# Side-chain changes in a minibinder against a bacterial diphosphate synthase

A phenylalanine, next to a histidine on a target loop, lay in the middle of the site. The target was bacterial 4-hydroxy-3-methylbut-2-en-1-yl diphosphate synthase (flavodoxin), and a 79-residue minibinder met it with its second and third helices. All structures and binding outcomes were computed, and none was measured at the bench.

Target sequence: MIKRRKTREITLGTLKIGGNNPIVVQSMTSTKTHDIEATISQIDRLIKAGCEAIRVAVPAKEDAEALKEIVKYSEVPIIADIHFVPYMAFLSMEAGAHGIRINPGNINKKEIVRDIVLEAKKRNICVRLGVNSGSLEKHLLEKYGYPSAEALAESALNWSEFFESLGFYNFKVSIKGSDVIQNALANEIFAEKTDTPLHIGITEAGMGTQGIVKSSVGLGILLYKGIGDTIRVSLTDEPEKEVEVAYEILKSLGLKKKGIDIVSCPTCGRIEVNLPNVVKQVQEALKDKDLSIKVAIMGCAVNAIGEASHADVGLACMKGGALLFKNGKILKKVTEENMVSELLETIEKYYQEV

Starting binder: QSVEERVREVFGELPPSLKSELKESVEFLFEALRSARRRRRESGGGDEDAAEEEANVLESMRDLLENMREKLEFARRAQ

Backbone model:
């Protein structure tokens, strides 16, 4: 069991983050925020996938203006993504954003950062304090000689101290290193010295297998050490895919139970059924369902007993068909032709009983 | 040379890792600039809010330009 880092609790809209609260899965829309219908449609898909907080881009005034309707519509907190234009932060907070994301080192004037933080304090808005090589202050580059993990962590510590000197504690920190190892080191240094919640993610993860693996390794290192209070997987893919991968990472670490958990076992050399095809069909049929269920799909009856006792529903494949399990008990024998449909029907019935 | 042309030029010279970290911010500033200029054109130049928005975006671009120049100069010395 992973022992989670102790942090203070912060509030993002209706969400509590850090302290004893569950890890929050975040994603970001890819729509133009001012296209309210497209943005709302994508928010619906993200929420259905299990996304718990959603960041939206606010590059221009029309995006900030759209936030009022988007925030009103969304069932989960909305975070405005702010870069170098400080007044977008003010417009976004005025429009009702539950949080804002800034990299204060990119804003070259402490008085402007102070004004943003004081406005967030007044409105009880969560701030994500971001640090990366692009935001790193000149004096820290000179002190360390390059944007080292230590330099990045010190920047985050200094800005955190500045926020706290203003009496503002409703913030989380994101420190992004240039690679997975530097990213892990920087976040570890910060985590050892504060009780501030951390947002973790790997940028430039890529797409496909490379993107998923890079995100899994980068997040896995930190999560295993108990670090990370909100997470985001960044892929070159549909945003709901990012949410799916985030949940798979958390489930693999025993940190969250959400969605479909399919356990399948390679055959013991007696291949009775095309197991990958059965698994694929079940995954496809259930991908759009709001379910939390463990499904065992076993390549032969010999291995099924142990896994069936731990699954809600399952198939033990054999020559000509399968045994269908529910709550660890054999329900009936099904044919190869209808085993997937019978399993899906049983899952639907099971979900209605729970 | 306009500030946006200078931003593009300096951004193009950044090391790859720094370029990737600043890419979103550069894109946000150019989107903000396009939006402010579009609003001015649609109003025939009479929208004072759009003119002020454009000026604020250009000021932010100058700040970004200064940041990028500092990072680029440091990266060249460190090589």
């Amino acid at each position: 069991m992973i022992k989670r880092r102790k942090t203070r609790e912060i509030t993002l809209g209706t969400l509590k983050i850090g302290g004893n609260n569950p890890i929050v899965v975040q994603s970001m829309t890819s729509t133009k925020t001012h296209d309210i219908e497209a943005t709302i449609s994508q928010i619906d898909r993200l929420i259905k996938a299990g996304c718990e907080a959603i960041r939206v881009a606010v590059p221009a005034k029309e995006d900030a203006e759209a936030l009022k309707e988007i925030v009103k519509y969304s069932e989960v907190p909305i975070i405005a993504d702010i870069h170098f234009v400080p007044y977008m932060a003010f417009l976004s907070m005025e429009a009702g954003a539950h949080g804002i994301r800034i990299n204060p080192g990119n804003i070259n004037k402490k008085e402007i950062v102070r004004d943003i933080v004081l406005e967030a304090k007044k409105r009880n808005i969560c701030v994500r304090l971001g640090v990366n090589s692009g935001s790193l202050e000149k004096h820290l580059l000179e002190k360390y000689g390059y944007p080292s993990a230590e330099a990045l962590a010190e920047s985050a510590l200094n800005w955190s101290e500045f926020f706290e000197s203003l009496g503002f504690y409703n913030f989380k920190v994101s420190i992004k290193g240039s690679d997975v190892i530097q990213n892990a080191l920087a976040n570890e240094i910060f985590a050892e010295k504060t009780d501030t919640p951390l947002h973790i993610g790997i940028t430039e993860a890529g797409m496909g297998t490379q993107g998923i693996v890079k995100s899994s390794v980068g997040l896995g290192i930190l999560l295993y050490k108990g670090i990370g209070d909100t997470i985001r997987v960044s892929l070159t893919d549909e945003p709901e895919k990012e949410v799916e991968v985030a949940y798979e990472i958390l489930k693999s670490l025993g940190l969250k139970k959400k969605g479909i958990d399919i356990v399948s076992c390679p055959t013991c050399g007696r291949i009775e059924v095309n197991l990958p095809n059965v698994v694929k069909q079940v995954q496809e049929a259930l991908k759009d369902k709001d379910l939390s269920i463990k499904v065992a799909i076993m390549g032969c009856a010999v291995n099924a007993i142990g896994e069936a006792s731990h699954a809600d529903v399952g198939l033990a494949c054999m020559k000509g068909g399968a045994l269908l399990f529910k709550n660890g008990k054999i329900l009936k024998k099904v044919t190869e032709e209808n085993m997937v449909s019978e399993l899906l029907e049983t899952i639907e019935k099971y979900y209605q009983e729970v | 040379q306009s500030v946006e042309e200078r931003v593009r030029e300096v951004f193009g010279e950044l090391p790859p890792s720094l370029k990737s970290e600043l890419k979103e911010s550069v894109e946000f500033l150019f989107e903000a600039l396009r939006s402010a200029r579009r609003r001015r054109r649609e109003s025939g130049g009479g929208d004072e809010d759009a003119a002020e928005e454009e000026a604020n975006v250009l000021e932010s671009m100058r700040d970004l330009l200064e940041n990028m120049r500092e990072k680029l100069e440091f990266a060249r010395r460190a090589q």

Every change was made in the binder, and each mutant was compared with the template, the best design up to that point.

## 1. Glu21Lys and Ser35Glu

Glu21 had hydrogen-bonded to the backbone of target Ser133 and Gly134, and Ser35 to target Glu62. With these changes, the modelled complex weakened greatly. Lys21 turned to target Gly177, Thr203 and Glu204, while Glu35 put negative charge beside Glu62, which lost its salt bridge to binder Arg39. Repulsion and lost backbone bonds may both have contributed.

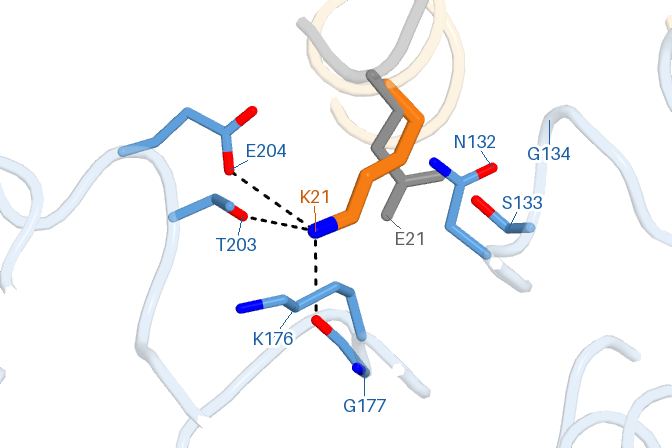
Glu21Lys near target Asn132, Ser133 and Glu204, with the old side chain gray, the new one orange and target residues blue. Dashes in these pictures mark polar contacts in a single prediction; the text follows the consensus of the predictions, so the two can differ.

## 2. Phe74Tyr

Phe74 had rested against target Leu141, Glu142 and Gly145. Against the template, this mutant was predicted to bind about equally well. Tyr74 kept Leu141 and Glu142, suggesting that the ring still served and the hydroxyl added little.

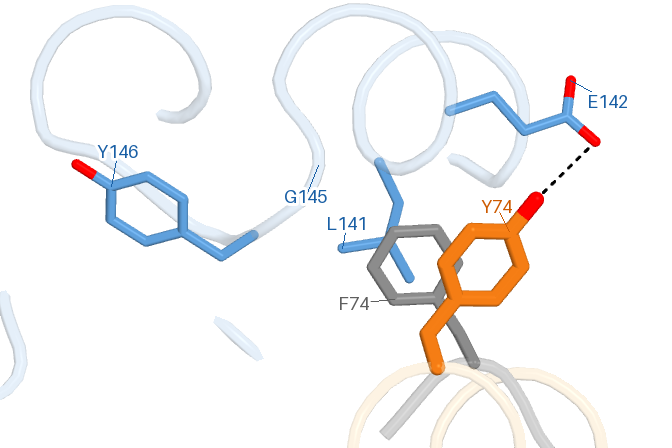
Phe74Tyr with target Leu141, Glu142 and Gly145.

## 3. Lys71Ile and Phe74Ile

Lys71 had hydrogen-bonded to the backbone of target Gly134 and Leu136, and Phe74 had covered target Leu141. With both changes present, the binder's predicted hold loosened. Both isoleucines touched Leu141, but the pose shifted and the backbone bonds vanished, a plausible cost of losing the lysine's amino group.

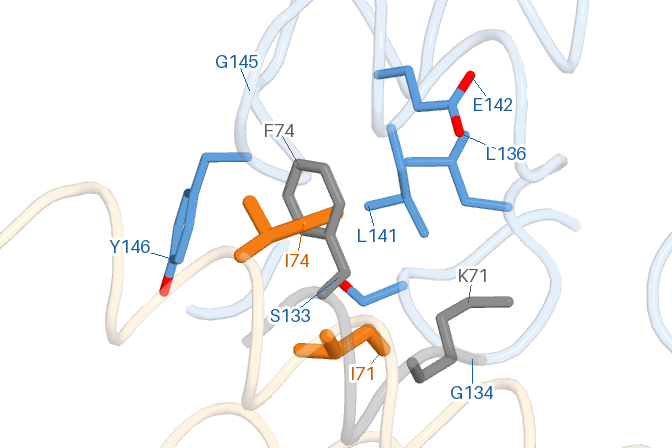
Lys71Ile and Phe74Ile with target Gly134, Leu136 and Leu141.

## 4. Leu22Val and Leu64Val

Leu22 had lain against target Gly134, and Leu64 against target Phe84. The mutant's computed grip was about as tight as before. Val22 only grazed Gly134 and binder Asn67 lost its bond there, but Val64 still reached Phe84. Neither leucine's full length seemed necessary.

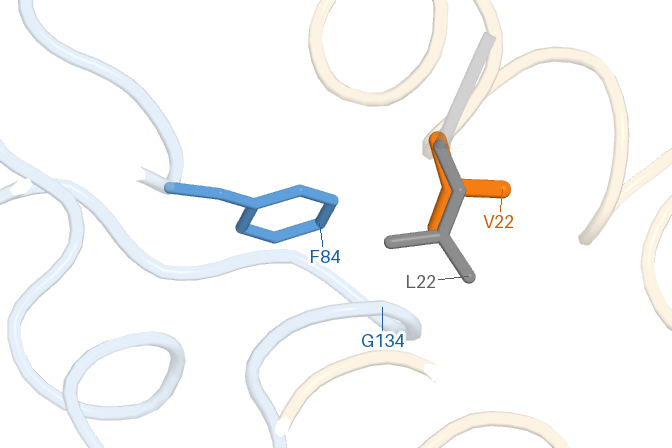
Leu22Val with target Phe84 and Gly134.

## 5. Leu22Met and Glu70Arg

Leu22 had contacted target Gly134, while Glu70 had only brushed target Lys138. Built from the template, this mutant was predicted to be the weaker binder. Met22 scarcely reached Gly134, and Arg70 found no lasting partner. Since Val22 had also drawn back without penalty, positive charge near Lys138 was a possible, untested cause.

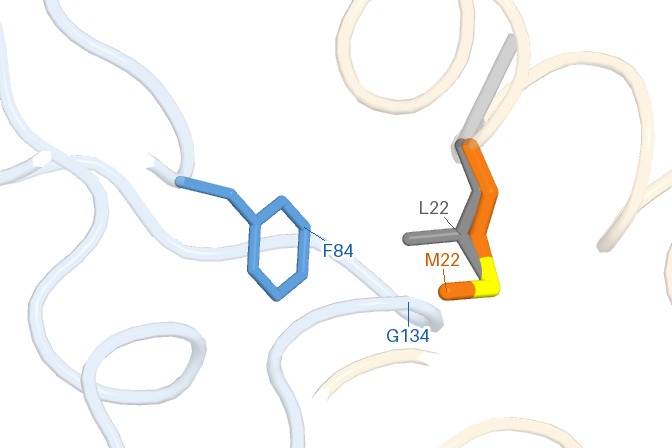
Leu22Met with target Phe84 and Gly134.

## 6. Phe28Pro

Phe28 had nestled among target Ala57, Val58, Pro59, Asp81 and His83. Owing to Phe28Pro, the modelled complex weakened. Pro28 reached only Pro59 and His83. It probably underfilled the recess and, lacking a backbone NH, may have strained helix 2.

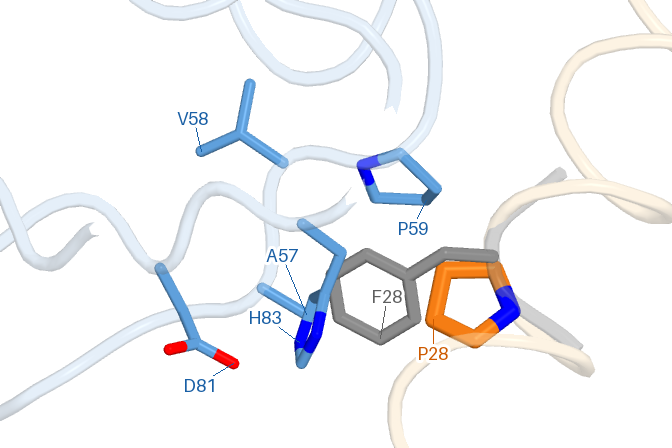
Phe28Pro with target Ala57, Pro59, Asp81 and His83.

## 7. Ala32Ile and Leu64Glu

Ala32 had skimmed target Pro59 and Ala60, and Leu64 had leaned on target Phe84. The pair was predicted to leave a far poorer binder than the template. No reliable placement emerged, so crowding at 32 and charge against Phe84 remained conjectures.

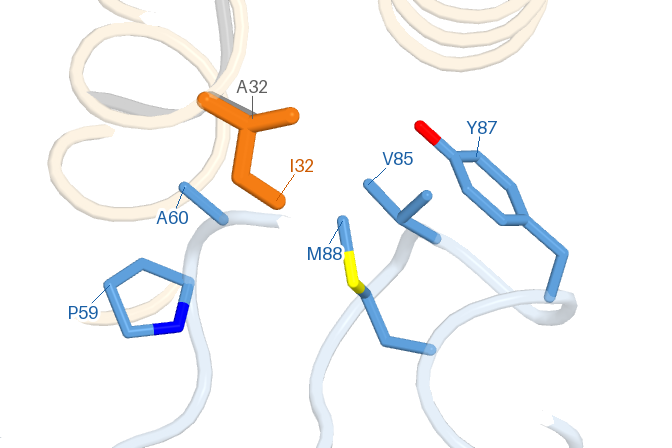
Ala32Ile, laid onto the template's pose, with target Pro59, Ala60 and Val85.

## 8. Leu22Phe and Lys71Tyr

Leu22 and Lys71 had both met target Gly134, the lysine through a hydrogen bond. With these changes present, the predicted hold loosened sharply. The binding position became uncertain, perhaps because the aromatic rings were too bulky for this stretch of backbone.

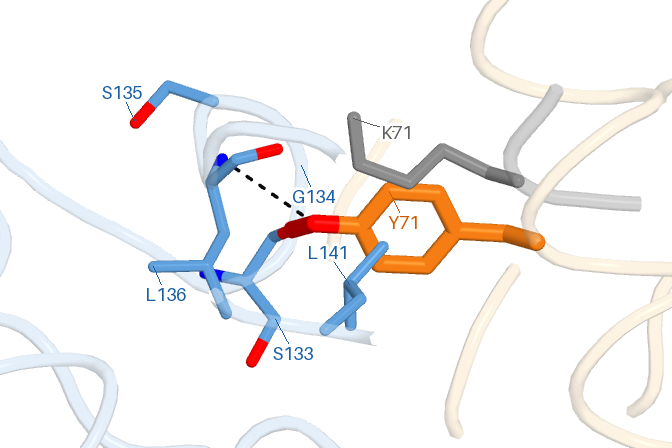
Lys71Tyr with target Gly134, Leu136 and Leu141.

## 9. Arg39Ile and Phe74Lys

Arg39 had formed salt bridges with target Glu62 and Glu65, and Phe74 had sat against target Leu141. The mutant's computed grip was far looser than before, with no trustworthy docked arrangement. A charge pairing and a hydrophobic contact had been removed at opposite ends of the site, and either could have mattered.

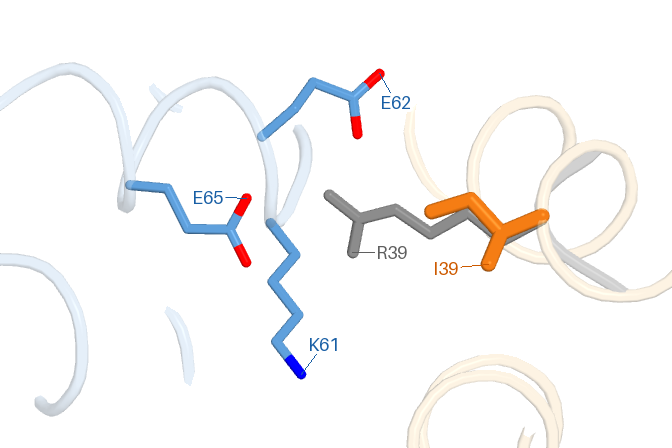
Arg39Ile, laid onto the template's pose, with target Lys61, Glu62 and Glu65.

## 10. Ala32Glu

Ala32 had made only glancing contact with target Pro59 and Ala60. Built from the template, this mutant was predicted to be much the weaker binder. It could not be placed reliably. Glutamate was probably too large or too polar for this largely nonpolar gap.

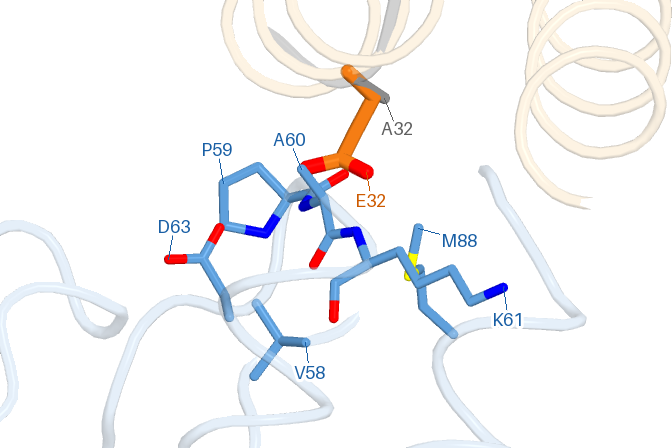
Ala32Glu, laid onto the template's pose, with target Pro59, Ala60 and Met88.

## 11. Phe28Lys and Ala32Leu

Phe28 and Ala32, a helical turn apart, had both faced target Pro59. Owing to the pair, the modelled complex weakened severely, and its geometry was uncertain. Every enlargement of Ala32 had now accompanied such a loss, suggesting limited room, although Lys28 may have shared the blame.

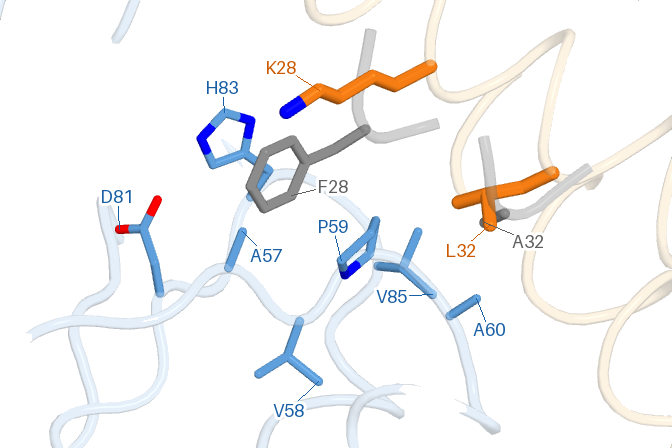
Phe28Lys and Ala32Leu with target Pro59, Ala60 and His83.

## 12. Phe28Ile

The Phe28 ring had extended past target Pro59 and His83 to Ala57, Val58 and Asp81. Isoleucine was predicted to leave a poorer binder than the template. Like proline, it kept only Pro59 and His83, so hydrophobicity apparently could not replace the ring's shape and reach.

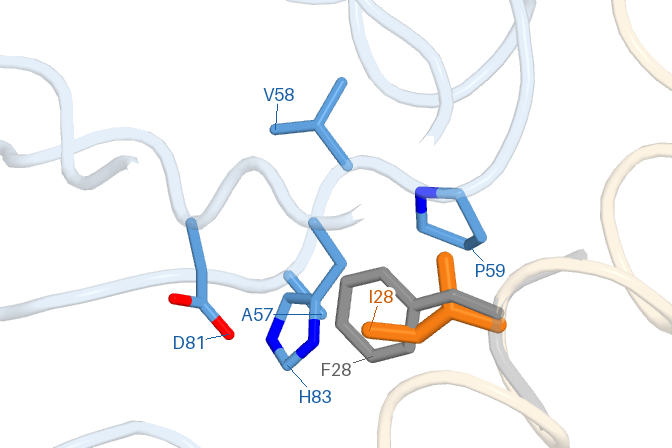
Phe28Ile with target Ala57, Pro59, Asp81 and His83.

## 13. Val57His

Val57, in helix 3, had made no persistent contact with the target. With histidine there, the predicted hold loosened drastically, and no dependable pose remained. Contacts did not explain this, though the larger, polar ring might have disturbed the binder's own packing.

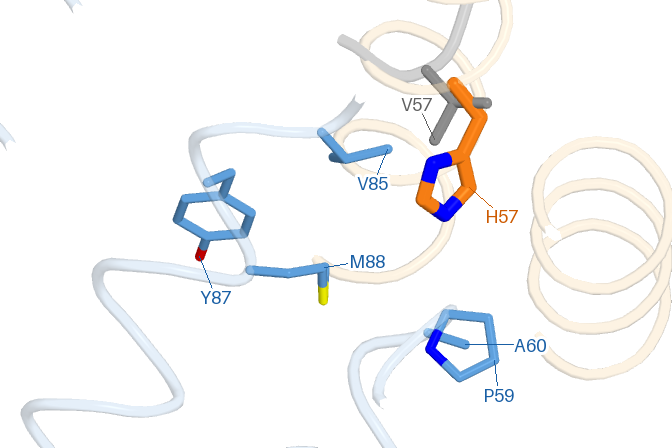
Val57His with target Val85, Tyr87 and Met88.

## 14. Leu18Ile and Arg38Ser

Leu18 had touched target Ser133, and Arg38 had formed a salt bridge with target Glu62. The mutant's computed grip was essentially unchanged. Ile18 made only faint contact and Ser38 nothing steady. Binder Arg39, still paired with Glu62, may have made the lost bridge dispensable.

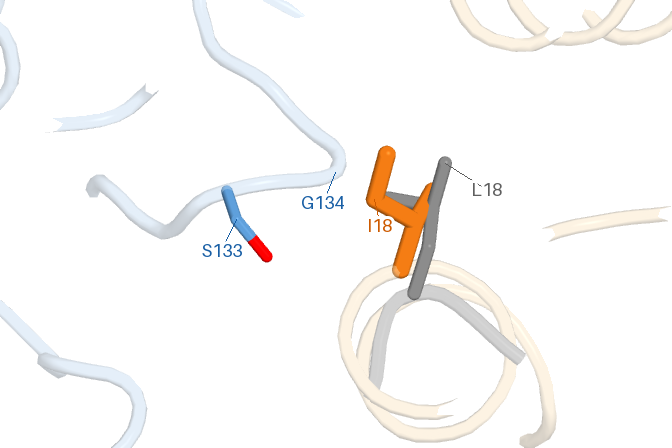
Leu18Ile with target Ser133 and Gly134.

## 15. Phe28His

Phe28 had filled the recess lined by target Ala57, Val58, Pro59, Asp81 and His83. Built from the template, this mutant was predicted to be the stronger binder, and it became the new template. His28 retained Ala57, Pro59 and His83. A flat but more polar ring may have suited the neighborhood of Asp81, although no new bond accounted for the gain.

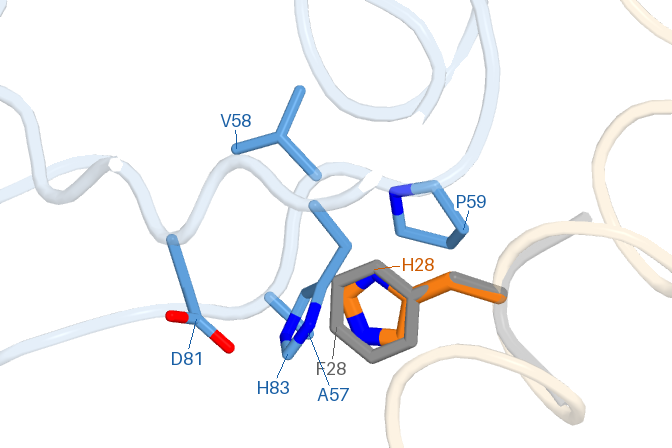
Phe28His with target Ala57, Pro59, Asp81 and His83.

## 16. Ser25Asp and Leu64Ala

Ser25 had hydrogen-bonded to target His83, and both it and Leu64 had touched target Phe84. Owing to the pair, the modelled complex strengthened greatly, and both changes joined His28 in the template. Asp25 bonded to target Asn106 as well as His83, and Ala64 still met Phe84. Binder Val26 and Ala32 settled against target Phe84 and Val85, respectively, while binder Glu21 traded target Ser133 for a bond to Asn132. The carboxylate's added bond and a closer fit around Phe84 were plausible causes, but neither change was tested alone.

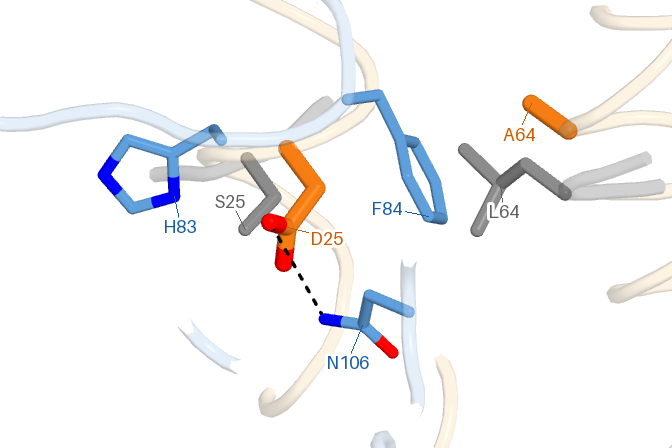
Ser25Asp and Leu64Ala with target His83, Phe84 and Asn106.

## 17. Ser60Asn

In the new template, Ser60 had lightly touched target Phe84, Val85 and Pro86. Asparagine was predicted to leave binding about the same, and it was not kept. Asn60 was equally marginal, and nearby gains and losses apparently balanced.

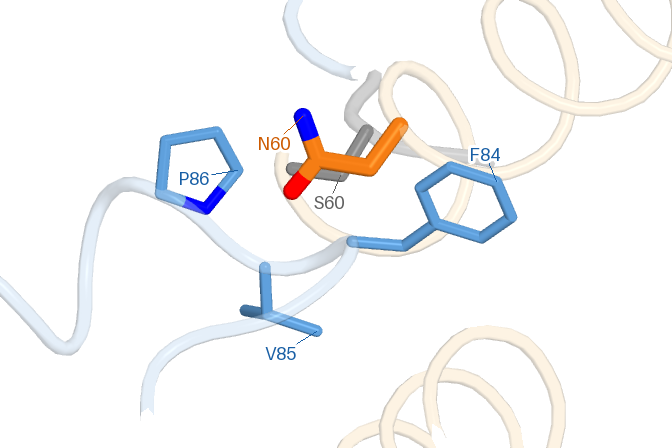
Ser60Asn with target Phe84, Val85 and Pro86.

## What the predictions favored

The best design was mutant 16, carrying Ser25Asp, Phe28His and Leu64Ala. It was predicted to bind far better than the starting binder, with a confidently modelled interface.

Final binder: QSVEERVREVFGELPPSLKSELKEDVEHLFEALRSARRRRRESGGGDEDAAEEEANVLESMRDALENMREKLEFARRAQ

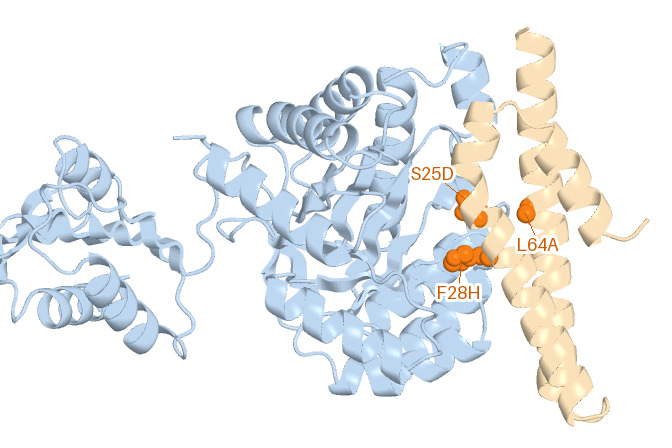
The final complex, with the target pale blue, the binder pale orange and the side chains that differ from the start as orange spheres.

The interface centered on target His83 and Phe84. There the predictions favored histidine at binder position 28, ahead of phenylalanine and then isoleucine or proline. They also favored Asp25, bonded to target His83 and Asn106, together with a small Ala64 among binder Val26 and Leu29 around target Phe84.

Toward the edges, they supported keeping binder Glu21 by target Asn132, Lys71 at the target Gly134 backbone, an aromatic ring at 74 against target Leu141, and Ser35 and Arg39 facing target Glu62. Most of that evidence came from paired changes. Binder positions 18, 38 and 60 tolerated the replacements tried.

The predictions argued against enlarging Ala32 or putting histidine at 57. Less certainly, they disfavored acid at 35 or 64, aromatic bulk at 22 and 71, and lysine at 74.